The target is a HicB family protein from an unclassified Oribacterium, and the sequence used here may be a single domain of it.

Target sequence: MKTNIKKPKKTIEDYMKLPYRMVIVPDEEEGGYTLYFPDLPGCVTCVESLDEAKTMSENAKREWLMAAIEDGVDIKEPQEEYSGQLRLRMPKSLHRQLSRRASEEGVSLNQYVVYELGRAVTK

Starting design, a 69-residue minibinder: QSLAEMASEIREGKPPDGVEAYRKFAERLAKSKRAQKAVEIAVEQLKKAEDVPESLRVAADFLERMAKQ

Computed backbone of the complex, before any changes:
Amino acid sequence: MKTNIKKPKKTIEDYMKLPYRMVIVPDEEEGGYTLYFPDLPGCVTCVESLDEAKTMSENAKREWLMAAIEDGVDIKEPQEEYSGQLRLRMPKSLHRQLSRRASEEGVSLNQYVVYELGRAVTK
Amino acid sequence: QSLAEMASEIREGKPPDGVEAYRKFAERLAKSKRAQKAVEIAVEQLKKAEDVPESLRVAADFLERMAKQ
């Protein structure tokens, strides 16, 4: 059956270069590993040793991409995964303390939280 | 062998090879917890995704049914 008349945004080789993250899950009972790509749903394979992981994961990714192009699926990229926005839920006491600190520094609550998180991630 | 490779063989309409590919993988599922886990991961990913290759969804559903036998 010939179904591929859609124009993909990129070639398969272009997609293969994108930094899709891979997860490696050891199997403690049988040994070996399951490999999957969270951003490519259904792109899963398994290997007996990590020596095989590069080759087998590349094969699985390539086959996934071929199926996606053939079926006309919009292939998501590991592009801008982060908008720079998030919503936080926190204890009332922490909210109060952050608000007080922001006021003492003369900045908004948001500015203060961003400043403190920036410090925390660079330690 | 990846799930995508099996789905591709079936989509090309190569009887009886497409049915035999699934049958062979079902036999591996019966003997390997690692293969069962791979199918479980794929099924869960495909359930949550909005736009995925339909051939993979079909293949995953088939393998899940075979694993329950």

The site has a hydrophobic middle, including the target's Tyr36, Pro41, Trp64 and Ala67. Acidic target residues flank it: Asp27, Glu29 and Glu30 around a loop, and Glu63, Glu70 and Asp71 along a helix. The starting binder meets this surface mainly through its first, third and fourth helices. All structures and binding effects described here are computed, not measured.

The first mutant, A4Y+R34N+L46Q, comes out behind the starting design in the prediction, and no reliable pose emerges. In the starting binder, Ala4 lies against target Glu63 and Trp64, Leu46 covers target Pro41 and Gly42, and Arg34 stretches along target Asp27, Gly32, Tyr33 and Cys46. Added bulk, added polarity or lost reach could each be responsible.

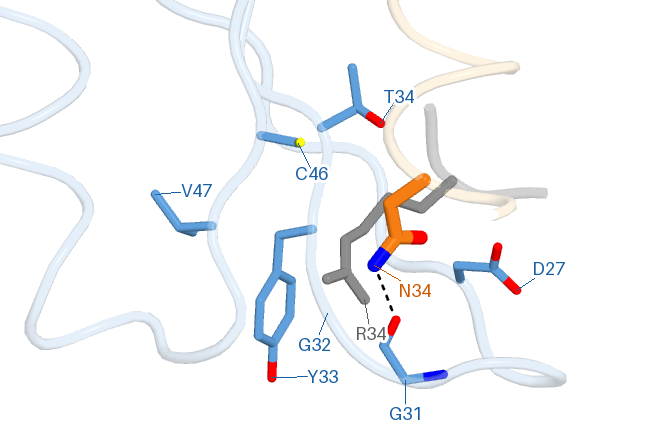
R34N near target Asp27, Tyr33 and Cys46, with the old side chain gray, the new one orange and target residues blue. Here and below, any dashes link polar atoms that lie close in one sampled model; the text goes by what most predictions agree on, which may be fewer bonds.

E5D+E12R scores level with the starting design, which remains the running best. In the binder's first helix, Asp5 gains a hydrogen bond to target Asn59 but sits close to the like charge of Glu63, so the effects may cancel. Binder Arg12 only grazes target Met66.

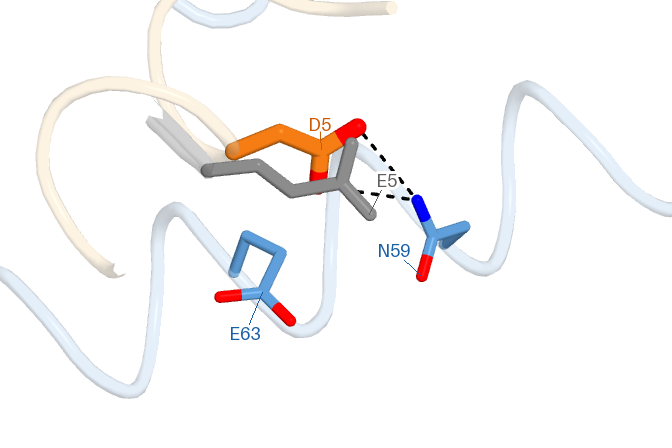
E5D beside target Asn59 and Glu63.

L3I also leaves predicted binding about unchanged and is not kept. Either isomer at this first-helix position just brushes target Gly42 and Val44, so its branching probably matters little.

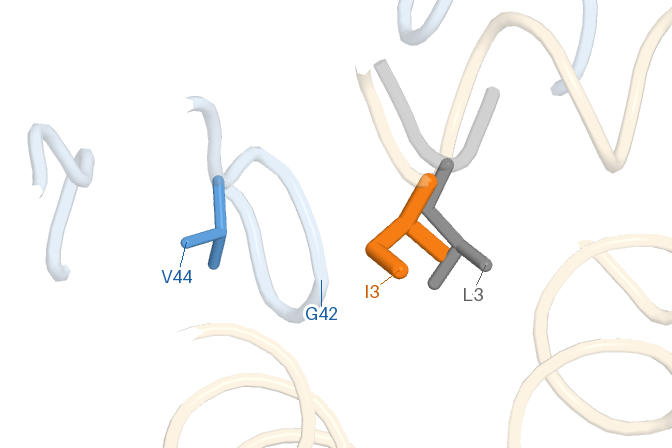
L3I near target Gly42 and Val44.

L29F+S32T is predicted to improve binding and becomes the running best. Binder position 29, in the second helix, has no lasting target contact before or after, and loop residue 32 gives up its hydrogen bond to target Glu30. Elsewhere, binder Arg11 gains a salt bridge to target Asp71, and Arg34 switches a backbone hydrogen bond from target Glu30 to Thr34. The benefit may be indirect and cannot be assigned to either mutation.

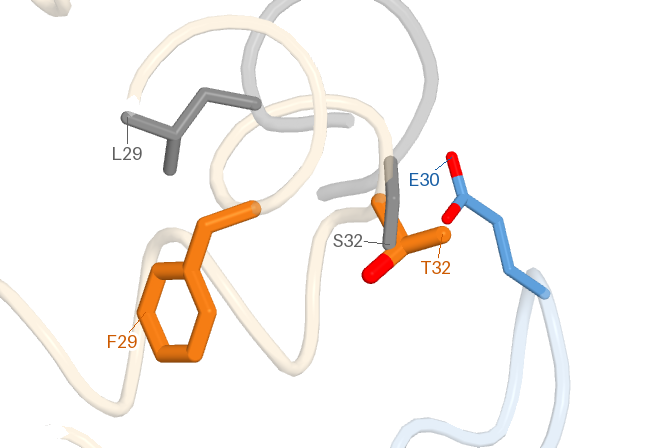
S32T and L29F, shown with target Glu30.

E5Y+I41Y+L46M scores far below the running best, with no dependable pose. Binder Glu5 had rested on target Glu63, while Ile41 and Leu46, in the third helix, had covered target Tyr36 and Pro41. The larger tyrosines or the more flexible methionine may spoil a close fit.

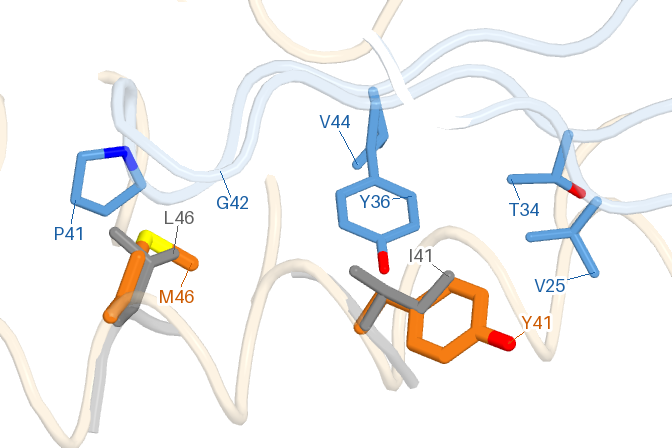
I41Y and L46M near target Tyr36, Pro41 and Gly42.

D61K outperforms the running best in silico by a wide margin and takes its place. Binder Asp61, in the fourth helix, had no stable contact, whereas Lys61 lies against target Ala67 and Glu70. The pose shifts: binder Ser2 and Ala4 lose their contacts, Glu54 meets target Val73, and Arg34 gains contacts with target Asp27 and Glu30. Plausibly, removing a negative charge lets the fourth helix settle against the acidic target helix, with lysine's hydrocarbon stem supplying packing.

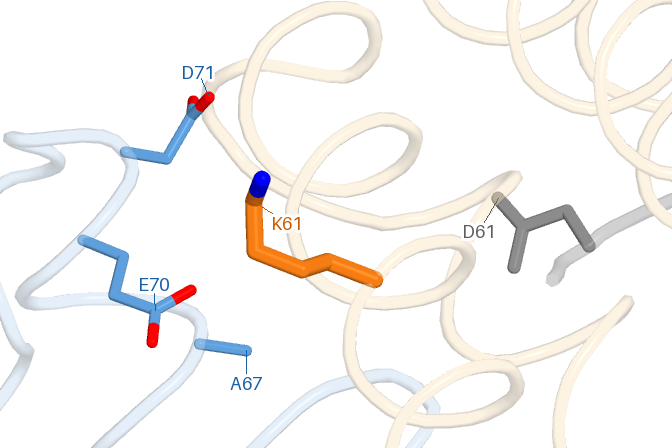
D61K near target Ala67, Glu70 and Asp71, with the old binder laid onto the new pose.

F62Y makes no appreciable difference to the prediction, so phenylalanine stays. Both rings, projecting from the binder's fourth helix, nestle among target Gly42, Cys43, Ala60, Glu63 and Trp64. The added hydroxyl bonds to the backbone of target Val44, perhaps only repaying the cost of taking it out of water.

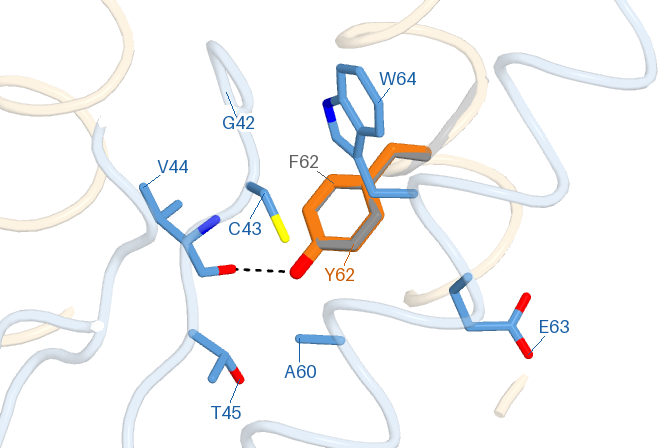
F62Y among target Gly42, Val44, Glu63 and Trp64.

K33E+E50N+F62R is predicted to bind much worse than the running best. Binder Arg62 forms a salt bridge with target Glu63 and hydrogen bonds to the target backbone, but the ring's packing is gone. Binder Glu33 brings negative charge close to target Glu29 and Glu30, while loop position 50 stays out of contact. Lost hydrophobic burial and charge repulsion are both likely costs.

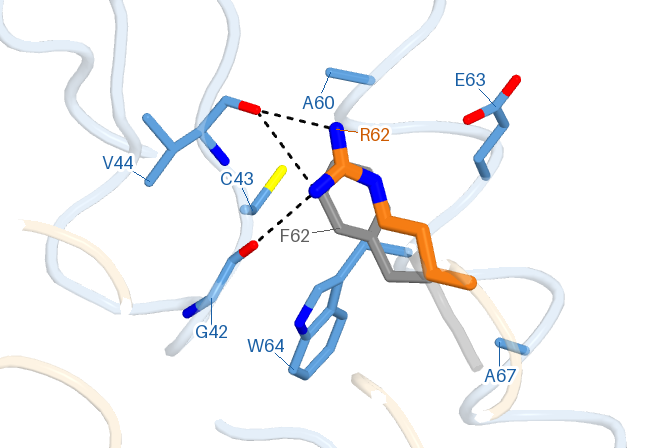
F62R among target Gly42, Val44, Glu63 and Trp64.

L46D+V58E+R65Q also falls far behind in the prediction, and its pose is uncertain. Binder Leu46 had covered target Pro41, and Val58 had fitted among target Trp64, Ala67, Ala68 and Val73. Carboxylates are costly to bury in such nonpolar surroundings. The mutant also removes binder Arg65, with its salt bridges to target Glu63 and Glu70, so the causes are entangled.

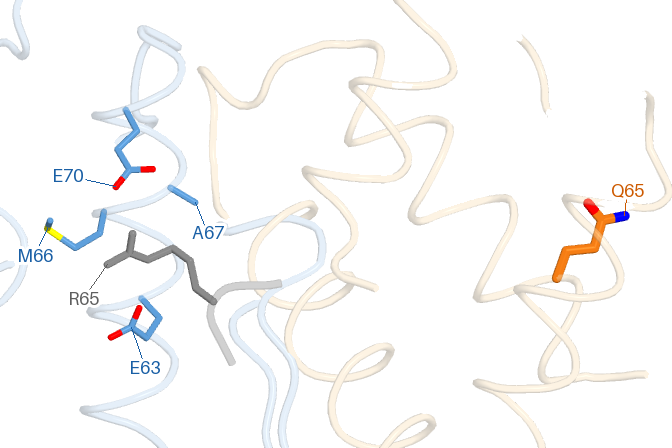
R65Q near target Glu63 and Glu70, with the mutant laid onto the earlier design's pose.

R34Y+V58M+Q69Y underperforms the running best in silico. Binder Met58 keeps valine's hydrophobic partners, and Tyr69, at the chain's end, still hydrogen bonds to target Glu63. Binder Tyr34, however, leaves arginine's place along target Asp27, Gly32 and Tyr33 for Val44 and Thr45, and neighboring Lys33 loses hold of target Glu30. Disruption at the acidic loop is a reasonable suspect, though it is not tested alone.

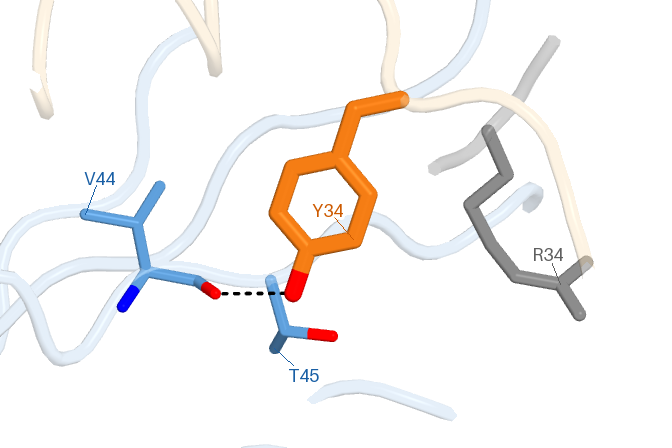
R34Y beside target Val44 and Thr45, with the old binder laid onto the new pose.

K61L scores on a par with the running best and is not adopted. Binder Leu61 retains the packing on target Ala67 and touches Asp71 in place of Glu70. Since an uncharged side chain serves equally well, the gain from D61K probably owes more to losing the acid and gaining packing than to positive charge.

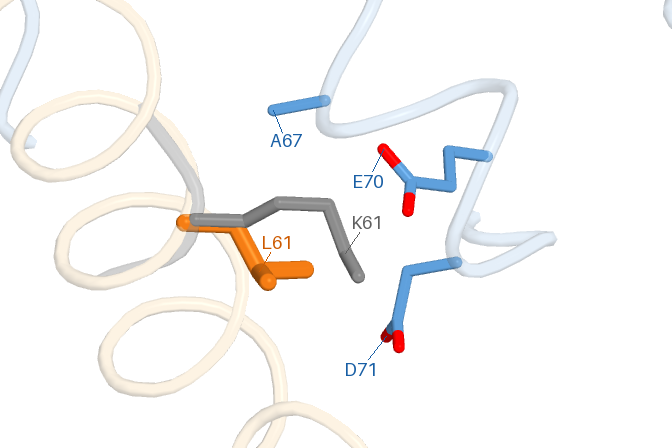
K61L near target Ala67, Glu70 and Asp71.

R65M is likewise neutral in the prediction, and arginine stays. Binder Met65, in the fourth helix, preserves the packing on target Glu63, Met66 and Ala67 without the salt bridges to Glu63 and Glu70. Those ion pairs apparently add little, as is common where water competes for the charges.

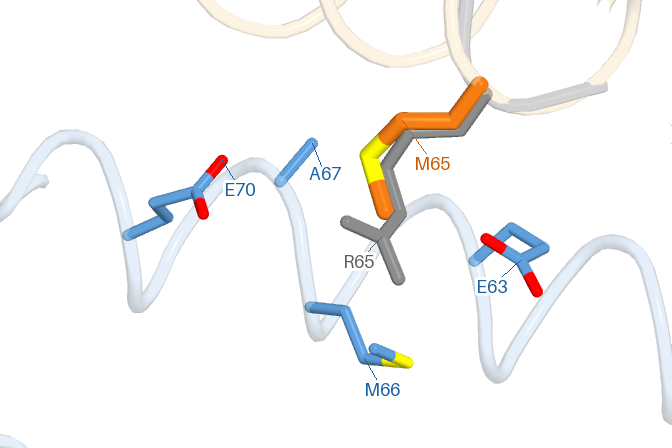
R65M near target Glu63, Met66, Ala67 and Glu70.

L46K+M66A is predicted to impair binding severely, leaving no trustworthy pose. One mutation puts a charge where binder Leu46 had covered target Pro41. The other removes most of binder Met66, which had lain on target Ala60 and Glu63. Either could weaken the nonpolar center of the interface.

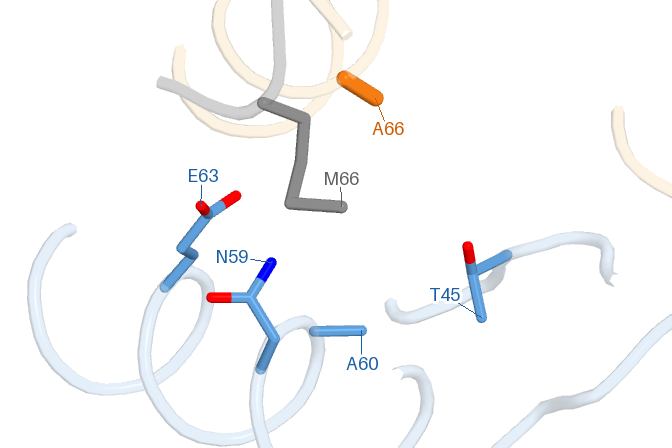
M66A near target Asn59, Ala60 and Glu63.

K33A+K61E comes out far behind the running best in the prediction. Binder Ala33 keeps lysine's contacts with target Glu30, but Glu61 finds no lasting partner. The pose shifts, largely undoing what accompanied D61K: binder Ser2 and Ala4 return to the target, while Glu54 leaves target Val73. This suggests that the acidic target helix disfavors an acid at binder position 61, although K33A may contribute.

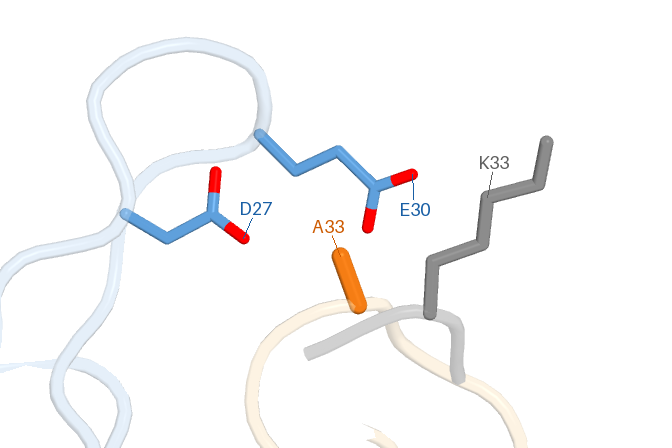
K33A near target Asp27 and Glu30.

K48D+P53A+A60V scores above the running best and replaces it. In this pose none of these binder positions, in the third and fourth helices, holds a contact with the target before or after. Binder Lys37 gains packing on target Asp27, while Lys33 and Arg34 lose backbone hydrogen bonds with target Glu30. The contacts do not explain the gain, which may arise within the binder's own fold.

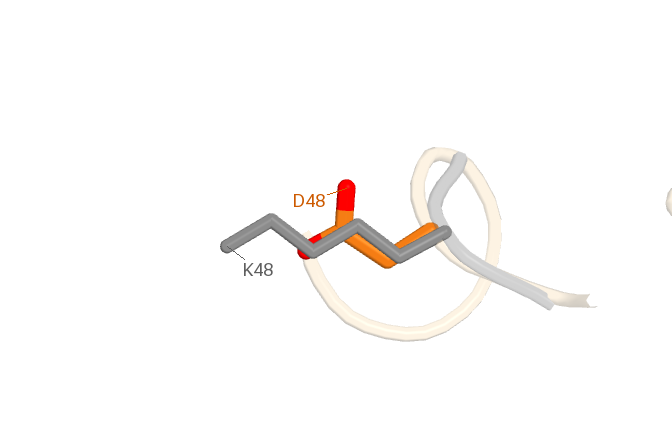
K48D, with no target residue close enough to be drawn.

With R65A, predicted binding hardly moves, and the running best stands. Binder Ala65 only skims target Glu63, giving up arginine's salt bridges and most of its packing, while Lys33 and Arg34 regain their backbone bonds with target Glu30. Taken with R65M, this suggests that position 65 is well connected yet dispensable.

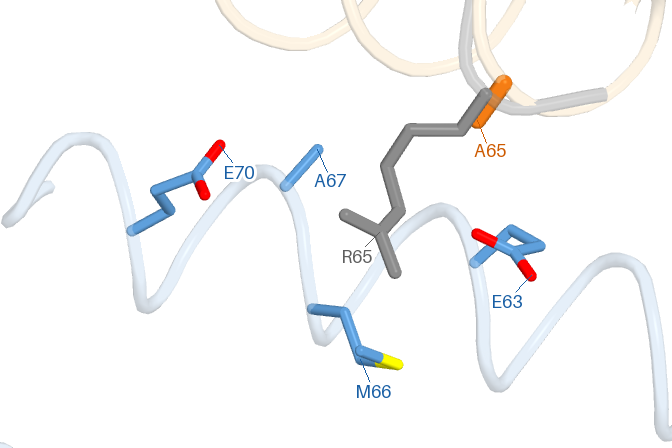
R65A near target Glu63, Met66, Ala67 and Glu70.

R57Q+A59Y, both in the fourth helix, is predicted to bind far worse. Binder Gln57 loses arginine's salt bridge to target Asp71. Binder Tyr59 presses on target Gly42, which alanine had scarcely reached, and Phe62 loses its own contact with that glycine. The lost charge pair, crowding by the new ring, or both may be the cause.

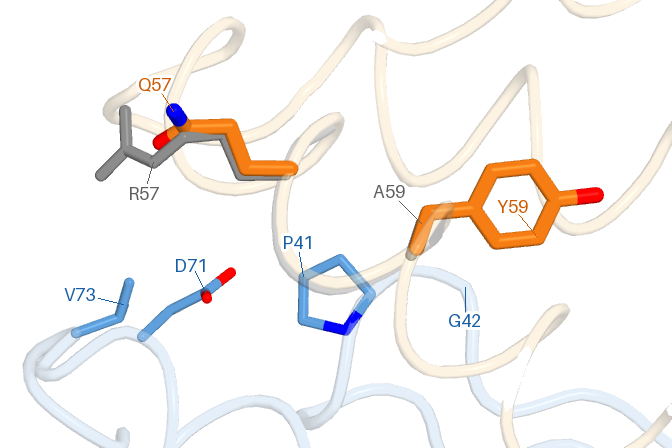
R57Q and A59Y near target Pro41, Gly42 and Asp71.

K33R ties with the running best in the prediction and is not kept. In the third helix, binder Arg33 still rests on target Glu30 and adds a salt bridge to Glu29, but Lys37 loses its packing on target Asp27. One peripheral contact seems to be traded for another.

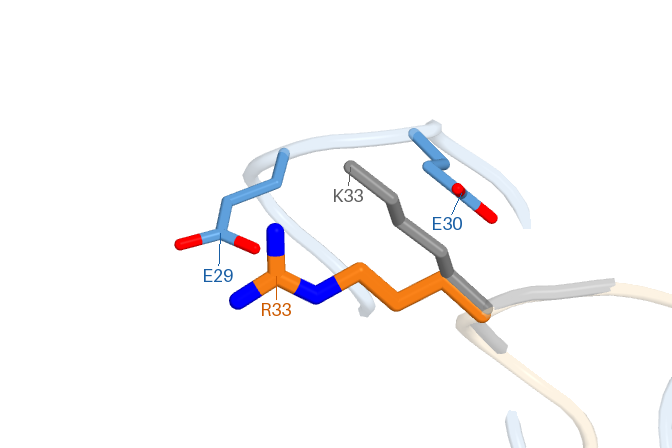
K33R beside target Glu29 and Glu30.

The best design overall carries L29F+S32T+K48D+P53A+A60V+D61K. It is predicted to bind far better than the starting design, and its interface is modelled with confidence.

Final sequence: QSLAEMASEIREGKPPDGVEAYRKFAERFAKTKRAQKAVEIAVEQLKDAEDVAESLRVAVKFLERMAKQ

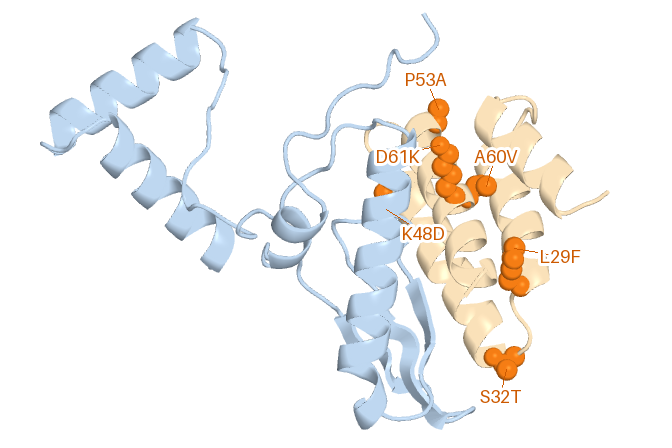
The whole final complex, with the target pale blue, the binder pale orange and side chains that differ from the start as orange spheres.

The predictions favor a binder that covers this target's hydrophobic middle with its third and fourth helices. Binder Ile41 and Leu46 cover target Tyr36 and Pro41, while Gln45 hydrogen bonds to the adjacent target backbone. Binder Val58 and an aromatic ring at 62, either phenylalanine or tyrosine, pack on target Trp64, and Met66 covers target Ala60. Every mutant that replaces Leu46 loses a reliable pose, though each also carries other mutations.

At the acidic edges, the favored design keeps binder Arg34 and Lys37 by target Asp27, and Arg57 by target Asp71. The clearest single lesson is at binder position 61, where the predictions favor lysine or leucine over an acid. Position 65 tolerates considerable change, and extra hydrogen bonds or salt bridges do not by themselves improve predicted binding. Judging partly from combined mutations, the features to avoid are acids at binder positions 33 and 61, charges at 46, 58 and 62, and bulky rings at 41 and 59.